The target is the CopG domain DNA-binding protein of Metallosphaera.

Target sequence: MEIKEFIEGNKKTIILDEDLHRIITFRIDRETNKRLEELSAKLNVTKTKLILNMIMKFLAEDEQRRILILQYPVTINSNSIIGVRVTESLLSMFIEKVPTEYPYTVALRKIVTFYTNDIRENIL

Starting nanobody, numbered sequentially along the chain: QVQLVESGGGLVQAGGSLRLSCAASGLTFSTYNMGWFRQAPGKEREFVAAIDTGGSTTYADSVKGRFTISRDNSKNTQYLQMNSLKPEDTAVYYCAAAPPRRRGDEGIWDYWGQGTQVTVSS

A model of the two together, with the target as the first chain:
């Protein structure tokens, strides 16, 4: 009972539920989300693609740099909920690189806030 | 094998209501966070609503006050009551399930239904 049972006659977009994207939802402050939307419009790329690039950039950092990013100050007074589609392999790599003291959704909040707002970073 | 099966979709006029159901099997339903997502043509799948194991609910800003998520653990079913429907609500609606993670995560959605079409005409 596996992947093929999810193919509806004429579509194969569901066939790879393990290689298909998983969706992660996380909270981010509304101001950062607004900047992310502005960046998405300016660069003509989706918010999801921007977030995926931020995750990949985080994974490419060395351990000390990842720790500094995860310490980035984040205001939690007002929140938007963001969903991001990630491949299973990207999710597995992300899980391995997040230190045990951070919930994964908190780590995502920190990562996205850092790369969206730090003027020294080029996310593309 | 986990299965999530949505029902209750259809065509409705703006201002109308629909109630979606999602029947779950192959999991211990009471231990899963349940949710609804939607995907309009040409758009990314987006979060709509979630209900945790204790009954606490969360909604996307675009649906707050109009949609109500609920669950009945005795029937292994969650529901989405959609009121005051707008053409912008037209989408395929997906049931999703997320197990609680040891690290306090609540938003990694492992299991998905096939979707049910909701069409809101003006």
């Amino acid at each position: 009972m596996e992947i093929k049972e999810f193919i509806e006659g004429n579509k194969k977009t569901i066939i790879l539920d393990e290689d298909l994207h998983r969706i992660i939802t996380f909270r981010i402050d509304r101001e950062t989300n607004k900047r992310l939307e502005e960046l998405s419009a300016k660069l003509n790329v989706t918010k999801t693609k921007l977030i995926l690039n931020m995750i990949m950039k985080f994974l490419a950092e060395d351990e000390q740099r990842r720790i500094l990013i995860l310490q980035y100050p984040v205001t939690i007074n007002s929140n938007s909920i963001i969903g991001v589609r990630v491949t299973e392999s990207l999710l597995s790599m992300f899980i391995e690189k997040v230190p045990t003291e951070y919930p994964y959704t908190v780590a995502l909040r920190k990562i996205v806030t850092f790369y969206t707002n730090d003027i020294r970073e080029n996310i593309l | 094998q986990v299965q999530l099966v949505e029902s209750g979709g259809g065509l409705v006029q703006a201002g109308g209501s629909l109630r979606l159901s999602c029947a779950a099997s192959g999991l211990t339903f009471s231990t899963y966070n349940m949710g609804w997502f939607r995907q309009a043509p040409g758009k990314e799948r987006e979060f709509v609503a979630a209900i945790d194991t204790g009954g606490s609910t969360t909604y996307a800003d675009s649906v707050k006050g109009r949609f109500t998520i609920s669950r009945d653990n005795s029937k292994n079913t969650q529901y989405l009551q959609m009121n005051s429907l707008k053409p912008e609500d037209t989408a395929v609606y997906y049931c999703a399930a997320a197990p609680p993670r040891r690290r306090g995560d609540e938003g990694i959605w492992d299991y998905w239904g096939q979707g049910t079409q909701v069409t809101v005409s003006s």

All structures and binding outcomes described here come from computational prediction, not from measurement.

## Variant 1: positions 58, 102, 106 and 109

With Thr58 to Leu, Arg102 to Gly, Glu106 to Phe and Trp109 to Phe, predicted affinity is greatly diminished versus the starting design, which remains the template (the best design so far). No reliable bound arrangement emerges. In the template, Thr58 of CDR2 rests on target Ile81, while Arg102 and Glu106 of CDR3 lack steady contacts. Trp109, also in CDR3, pairs its backbone with target Ile23 and both packs against and hydrogen-bonds to target Thr25. Phenylalanine lacks the indole NH, a possible cause among four simultaneous changes.

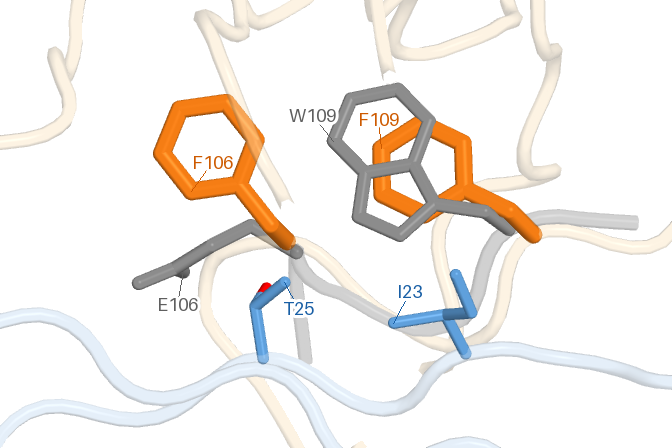
Trp109 to Phe and Glu106 to Phe near target Ile23 and Thr25, with old side chains gray, new ones orange and target residues blue. Throughout, dashed lines are the polar contacts of just the one model drawn; the text follows the consensus of the predictions, so the two can differ.

## Variant 2: positions 105, 108, 109 and 110

Together, Asp105 to Leu, Ile108 to Asn, Trp109 to Leu and Asp110 to Trp likely disfavor complex formation strongly. The model cannot place this binder with confidence. Besides Trp109, the substitutions remove an aspartate hydrogen-bonded to target Tyr104 and Thr105, an isoleucine packed on target Ile24, and a salt bridge to target Arg22. Any of these losses could contribute.

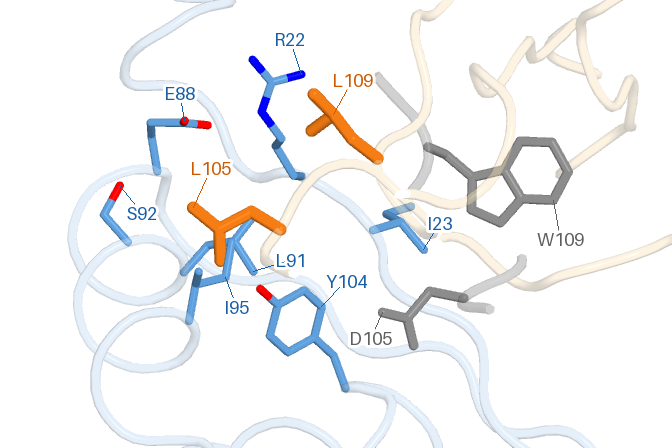
Asp105 to Leu and Trp109 to Leu, laid onto the template's pose, with target residues including Arg22, Ile23 and Tyr104.

## Variant 3: positions 58 and 105

The binder is modified through Thr58 to Ile and Asp105 to Thr, and its predicted affinity holds about steady. Ile58 keeps the contact with target Ile81 and adds target Arg27. The new threonine still meets target Tyr104 but loses the aspartate's hydrogen bonds, while binder Arg103 gains one to the backbone of target Val98. Gains and losses may cancel, and the template stays.

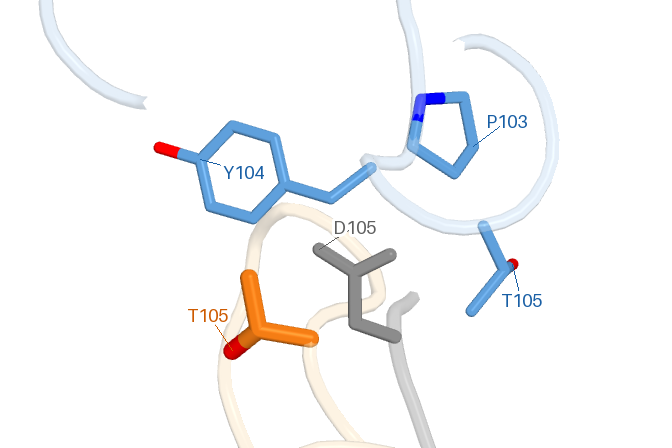
Asp105 to Thr beside target Pro103, Tyr104 and Thr105.

## Variant 4: positions 58 and 110

With Thr58 to Asp and Asp110 to Tyr, predicted affinity is improved over the template. Asp58 still packs on target Ile81 and now forms a salt bridge with target Arg27. Position 110 makes the opposite trade, giving up its salt bridge with target Arg22 to pack against it. The new charge pair is a plausible source of the gain, though neither change is tested alone. Both enter the template.

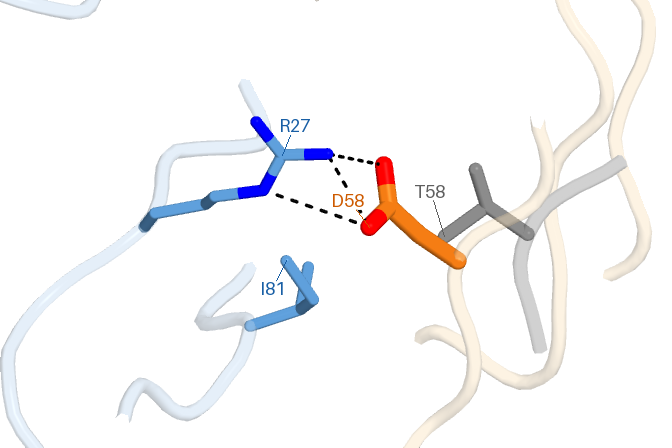
Thr58 to Asp beside target Arg27 and Ile81.

## Variant 5: positions 58, 102, 103 and 110

Asp58 to Ser, Arg102 to Ile, Arg103 to Gln and Tyr110 to Leu likely weigh heavily against complex formation. No dependable pose is found. Serine cannot keep the salt bridge to target Arg27, nor isoleucine the hydrogen bond that Arg102 makes to target Tyr104 in the updated template. These losses may matter more than that of Arg103, which now only grazes target Pro103.

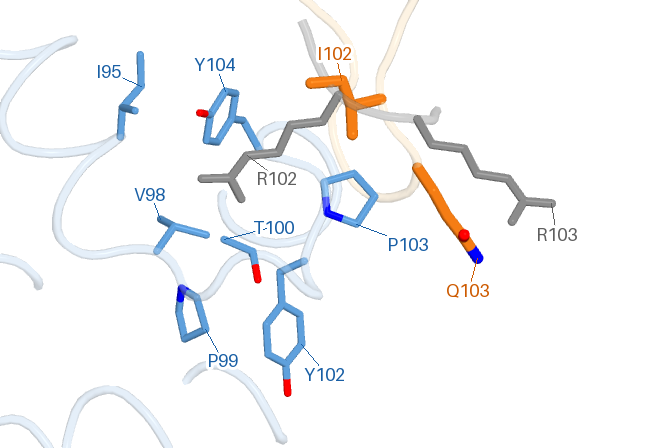
Arg103 to Gln and Arg102 to Ile, laid onto the template's pose, near target Thr100, Pro103 and Tyr104.

## Variant 6: positions 102 and 108

Arg102 to Tyr and Ile108 to Trp modify the binder, and its predicted affinity falls. The new tyrosine packs on target Tyr104 in place of a hydrogen bond. Ile108 sits among target Ile24, Leu91 and Tyr104, whereas tryptophan keeps only Leu91 and reaches target Arg22 and Ile95 instead. The indole may be too bulky for the original niche. Neither substitution is kept.

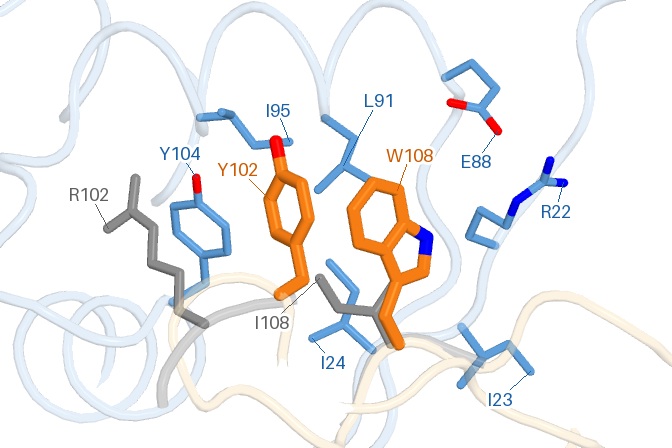
Ile108 to Trp and Arg102 to Tyr, with target residues including Ile24, Leu91, Ile95 and Tyr104.

## Variant 7: positions 101 and 106

With Arg101 to Leu and Glu106 to Met, modelled affinity is improved over the template. Where Arg101 only brushes target Ile95, leucine packs on target Tyr104. Where Glu106 has no steady partner, methionine lies against target Thr25, Phe26 and Ile81 and makes a backbone hydrogen bond to target Thr105. A flexible, nonpolar chain plausibly suits this largely hydrophobic patch better than a carboxylate. Binder Arg102 also gains packing on target Thr100 and Pro103. This variant becomes the template.

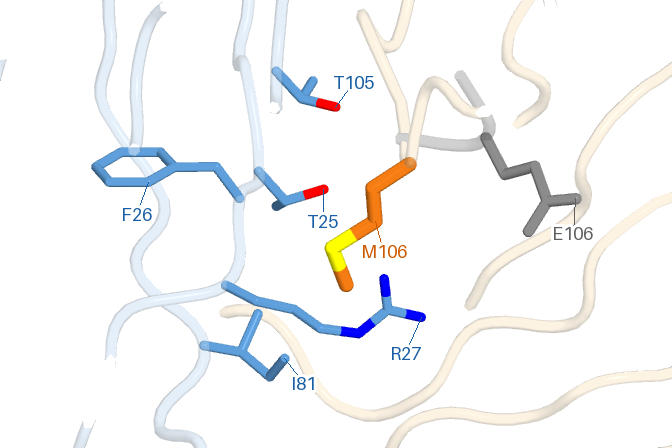
Glu106 to Met among target Thr25, Phe26, Arg27, Ile81 and Thr105.

## Variant 8: positions 101, 108, 109 and 110

Leu101 to Asp, Ile108 to Leu, Trp109 to Phe and Tyr110 to Phe likely disfavor complex formation by a wide margin. The binder's placement becomes uncertain. Three changes look conservative, but they reshape consecutive residues lying along target Arg22 to Thr25, and the fourth puts a charge where leucine meets target Tyr104. Their effects cannot be separated.

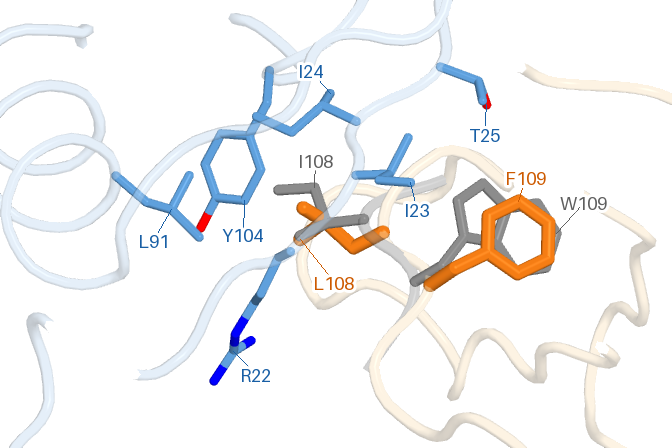
Ile108 to Leu and Trp109 to Phe, with target residues including Ile23, Ile24, Thr25 and Leu91.

## Variant 9: positions 103 and 109

Modified through Arg103 to Leu and Trp109 to Ser, the binder's predicted affinity falls steeply. Again no credible pose results. Arg103 has only a glancing contact with target Pro103, so suspicion rests mainly on Trp109. Serine could keep the backbone pairing in principle, but is too small to cover target Ile23 and Thr25 as the indole does.

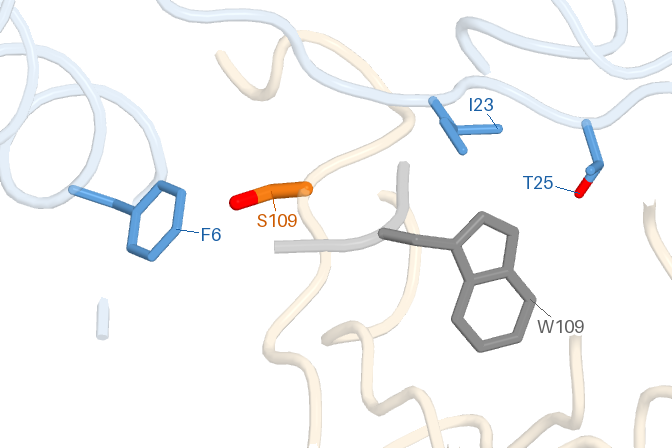
Trp109 to Ser, laid onto the template's pose, near target Phe6, Ile23 and Thr25.

## Variant 10: positions 101 and 102

With Leu101 to Met and Arg102 to Leu, predicted affinity is far below the template's. In the template, Arg102 hydrogen-bonds to the backbone of target Val98, Pro99 and Tyr102, and to target Tyr104. Leucine has no side-chain donors and makes no lasting contact, while Met101 scarcely reaches target Tyr104. The pose shifts: binder Arg103 moves onto the target loop, and Met106 loses target Thr25, Ile81 and Thr105. Arg102 may therefore help position the rest of CDR3.

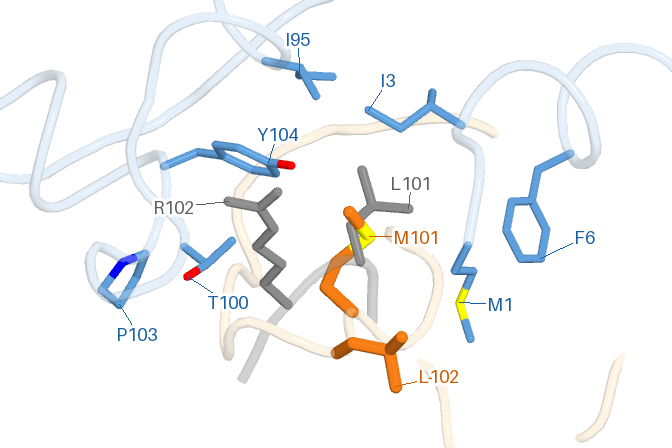
Arg102 to Leu and Leu101 to Met, with target residues including Thr100, Pro103 and Tyr104.

## Variant 11: positions 99, 102, 108 and 110

Pro99 to Ser, Arg102 to Ser, Ile108 to Gly and Tyr110 to Asp likely hinder complex formation severely. Binder position 99 has no steady contact either way. Ser102 only skims target Pro103, Gly108 leaves the hydrophobic niche unfilled, and binder Asp105 loses its hold on target Pro103 and Tyr104. Asp110 restores the salt bridge to target Arg22, apparently too little to compensate.

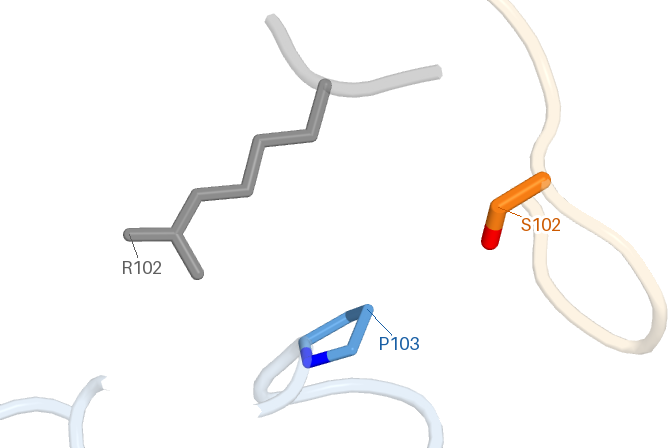
Arg102 to Ser near target Pro103, with the old binder laid onto the new pose.

## Variant 12: positions 58 and 102

Asp58 to Ser and Arg102 to Leu alter the binder, and its predicted affinity drops sharply. Ser58 reduces the salt bridge with target Arg27 to a hydrogen bond and no longer packs on target Ile81. Leu102 again finds no steady partner, and binder Leu101 and Asp105 lose contacts with target Tyr104. The resemblance to variant 10 points to their shared loss of arginine.

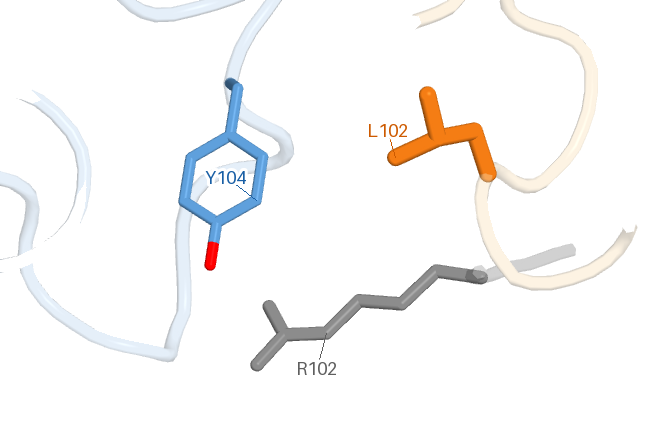
Arg102 to Leu near target Tyr104, with the old binder laid onto the new pose.

## Variant 13: positions 58, 99, 102 and 105

With Asp58 to Ser, Pro99 to Leu, Arg102 to Lys and Asp105 to Glu, predicted affinity is greatly diminished. Ser58 again hydrogen-bonds to target Arg27, and Leu99 makes no steady contact. Lys102 keeps the charge yet hardly meets target Thr100, suggesting that the loop needs the several donors of a guanidinium group. The longer Glu105 abandons target Tyr104 and Thr105 for a salt bridge with target Arg27. Conserving charge does not conserve these contacts.

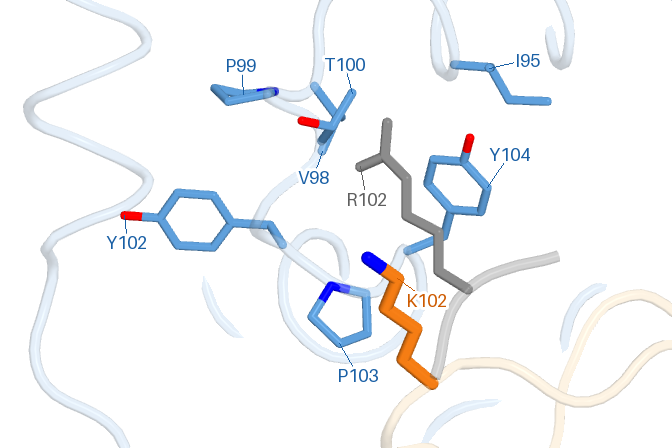
Arg102 to Lys beside the target segment that includes Val98, Pro99, Thr100, Tyr102 and Tyr104.

## Variant 14: positions 102, 106, 109 and 110

Arg102 to Ser, Met106 to Tyr, Trp109 to Pro and Tyr110 to Asp likely disfavor complex formation strongly. The model settles on no convincing complex. Beyond removing the arginine and putting a rigid ring in methionine's place, this variant introduces a proline, whose lack of a backbone NH could disrupt the pairing with target Ile23.

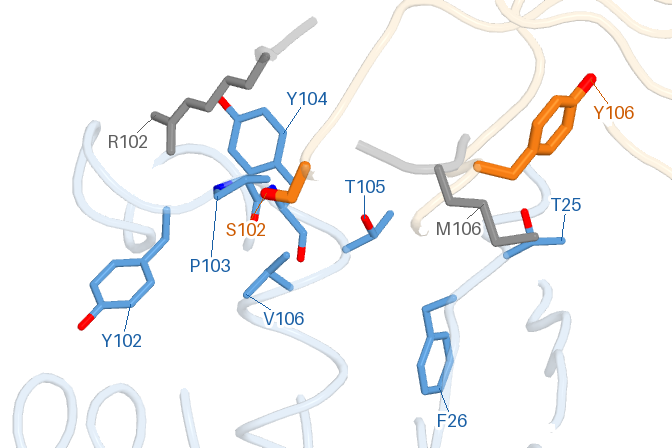
Arg102 to Ser and Met106 to Tyr, laid onto the template's pose, near target Thr25, Phe26, Tyr104 and Thr105.

## Variant 15: positions 58, 59, 105 and 109

Through Asp58 to Tyr, Tyr59 to Leu, Asp105 to Asn and Trp109 to Tyr, the binder's predicted affinity falls a long way. No trustworthy pose is obtained. Tyr59 of CDR2 has only slight contact with target Ile81, so likelier causes are the lost charge opposite target Arg27, the altered hydrogen bonding at binder position 105, or the missing indole.

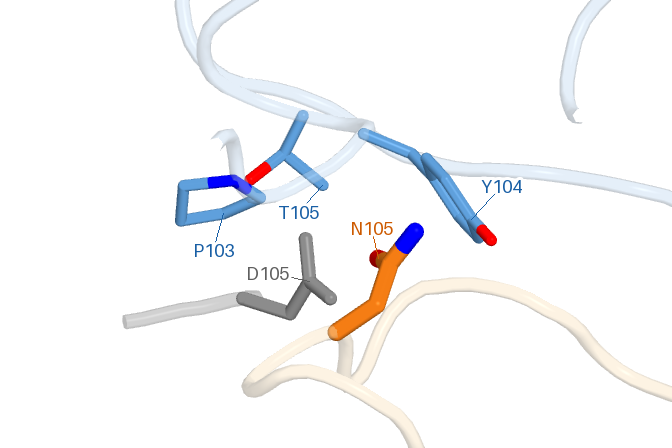
Asp105 to Asn beside target Pro103, Tyr104 and Thr105.

## Variant 16: positions 31, 101, 103 and 110

With Thr31 to Ser, Leu101 to Arg, Arg103 to Thr and Tyr110 to Asp, predicted affinity is improved over the template. Position 31 in CDR1 stays without steady contact, and Thr103, like arginine, only grazes target Pro103. Arg101 packs on target Tyr104 but brings a like charge close to target Arg22. Asp110 trades packing and a backbone hydrogen bond for a salt bridge with that same arginine, perhaps offsetting the repulsion, and Asp58 gains packing on target Arg27. The contacts single out no cause. All four substitutions are carried forward.

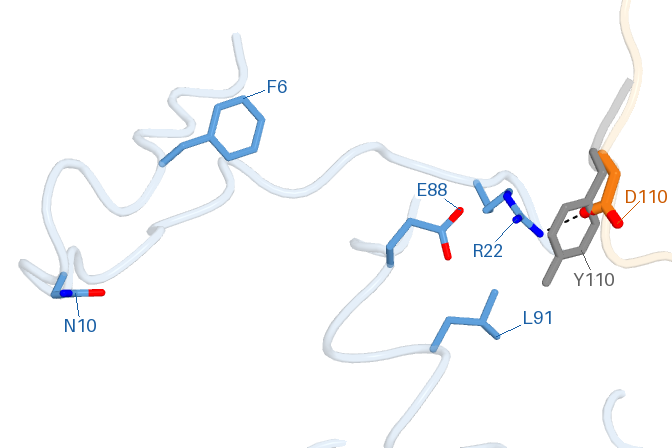
Tyr110 to Asp, with target residues including Arg22, Glu88 and Leu91.

## Variant 17: positions 58 and 105

Asp58 to Phe and Asp105 to Phe likely disfavor complex formation markedly. Phe58 loses the salt bridge and makes only marginal contact with target Arg27 and Ile81. Phe105 leaves target Pro103 and Tyr104 for target Phe26, Arg27 and Ile81, keeping just a backbone hydrogen bond to target Thr105. Binder Arg102 also loses its bond to target Val98. The new aromatic packing seems a poor exchange for these polar contacts, and the template stands.

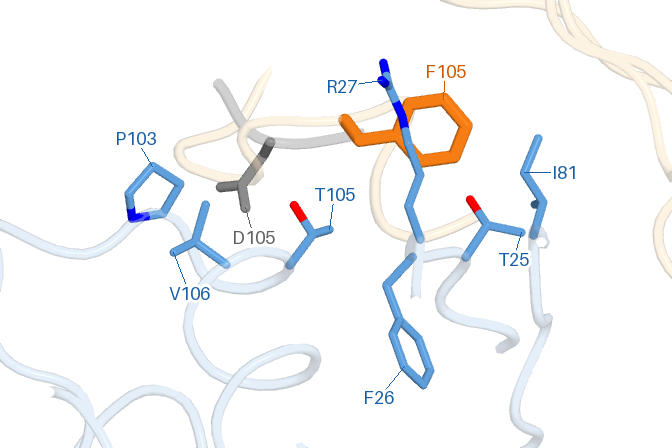
Asp105 to Phe, with target residues including Phe26, Arg27, Ile81 and Thr105.

## The resulting design

Variant 16 is the best overall, with a confidently modelled interface and predicted binding far better than at the start. Positions 101 and 110 have reverted, leaving Thr31 to Ser, Thr58 to Asp, Arg103 to Thr and Glu106 to Met.

Final sequence: QVQLVESGGGLVQAGGSLRLSCAASGLTFSSYNMGWFRQAPGKEREFVAAIDTGGSTDYADSVKGRFTISRDNSKNTQYLQMNSLKPEDTAVYYCAAAPPRRTGDMGIWDYWGQGTQVTVSS

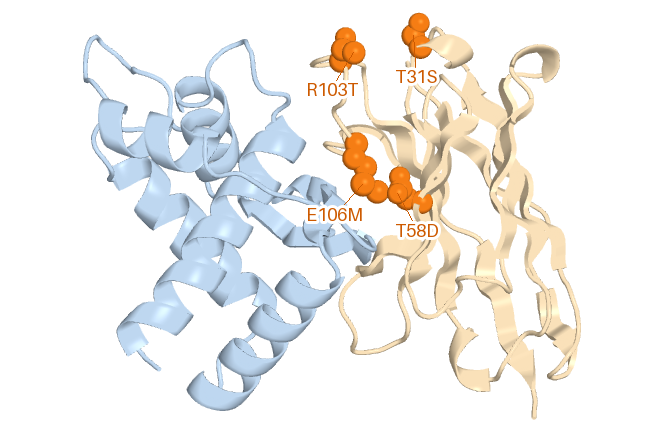
The whole final complex, with the target pale blue, the binder pale orange and side chains that differ from the start as orange spheres.

The predictions favor a CDR3 that pairs with the target's strand, through the backbones of Gly107 and Trp109 at target Thr25 and Ile23. Nonpolar side chains complete the fit: flexible Met106 over target Phe26 and Ile81, compact Ile108 among target Ile24, Leu91 and Tyr104, and tryptophan at 109. Framework Phe37, Arg45, Phe47 and Trp112 add packing across target Ile23, Thr25 and Ile81.

Around this core, they favor arginine at binder position 102 to hydrogen-bond with the target loop, and a short polar residue at 105, with aspartate making the fuller set of bonds. Binder Asp58, Asp61 and Asp110 answer target Arg27, Arg30 and Arg22, although tyrosine is also accommodated at 110. Binder positions 31, 101 and 103 appear more tolerant.

The changes to avoid are replacing Trp109 or Arg102, even with similar residues, resizing Ile108, removing the charge of Asp58, and putting a large side chain at binder position 105. Because every variant combines substitutions, these preferences are inferred from recurring patterns in the predictions.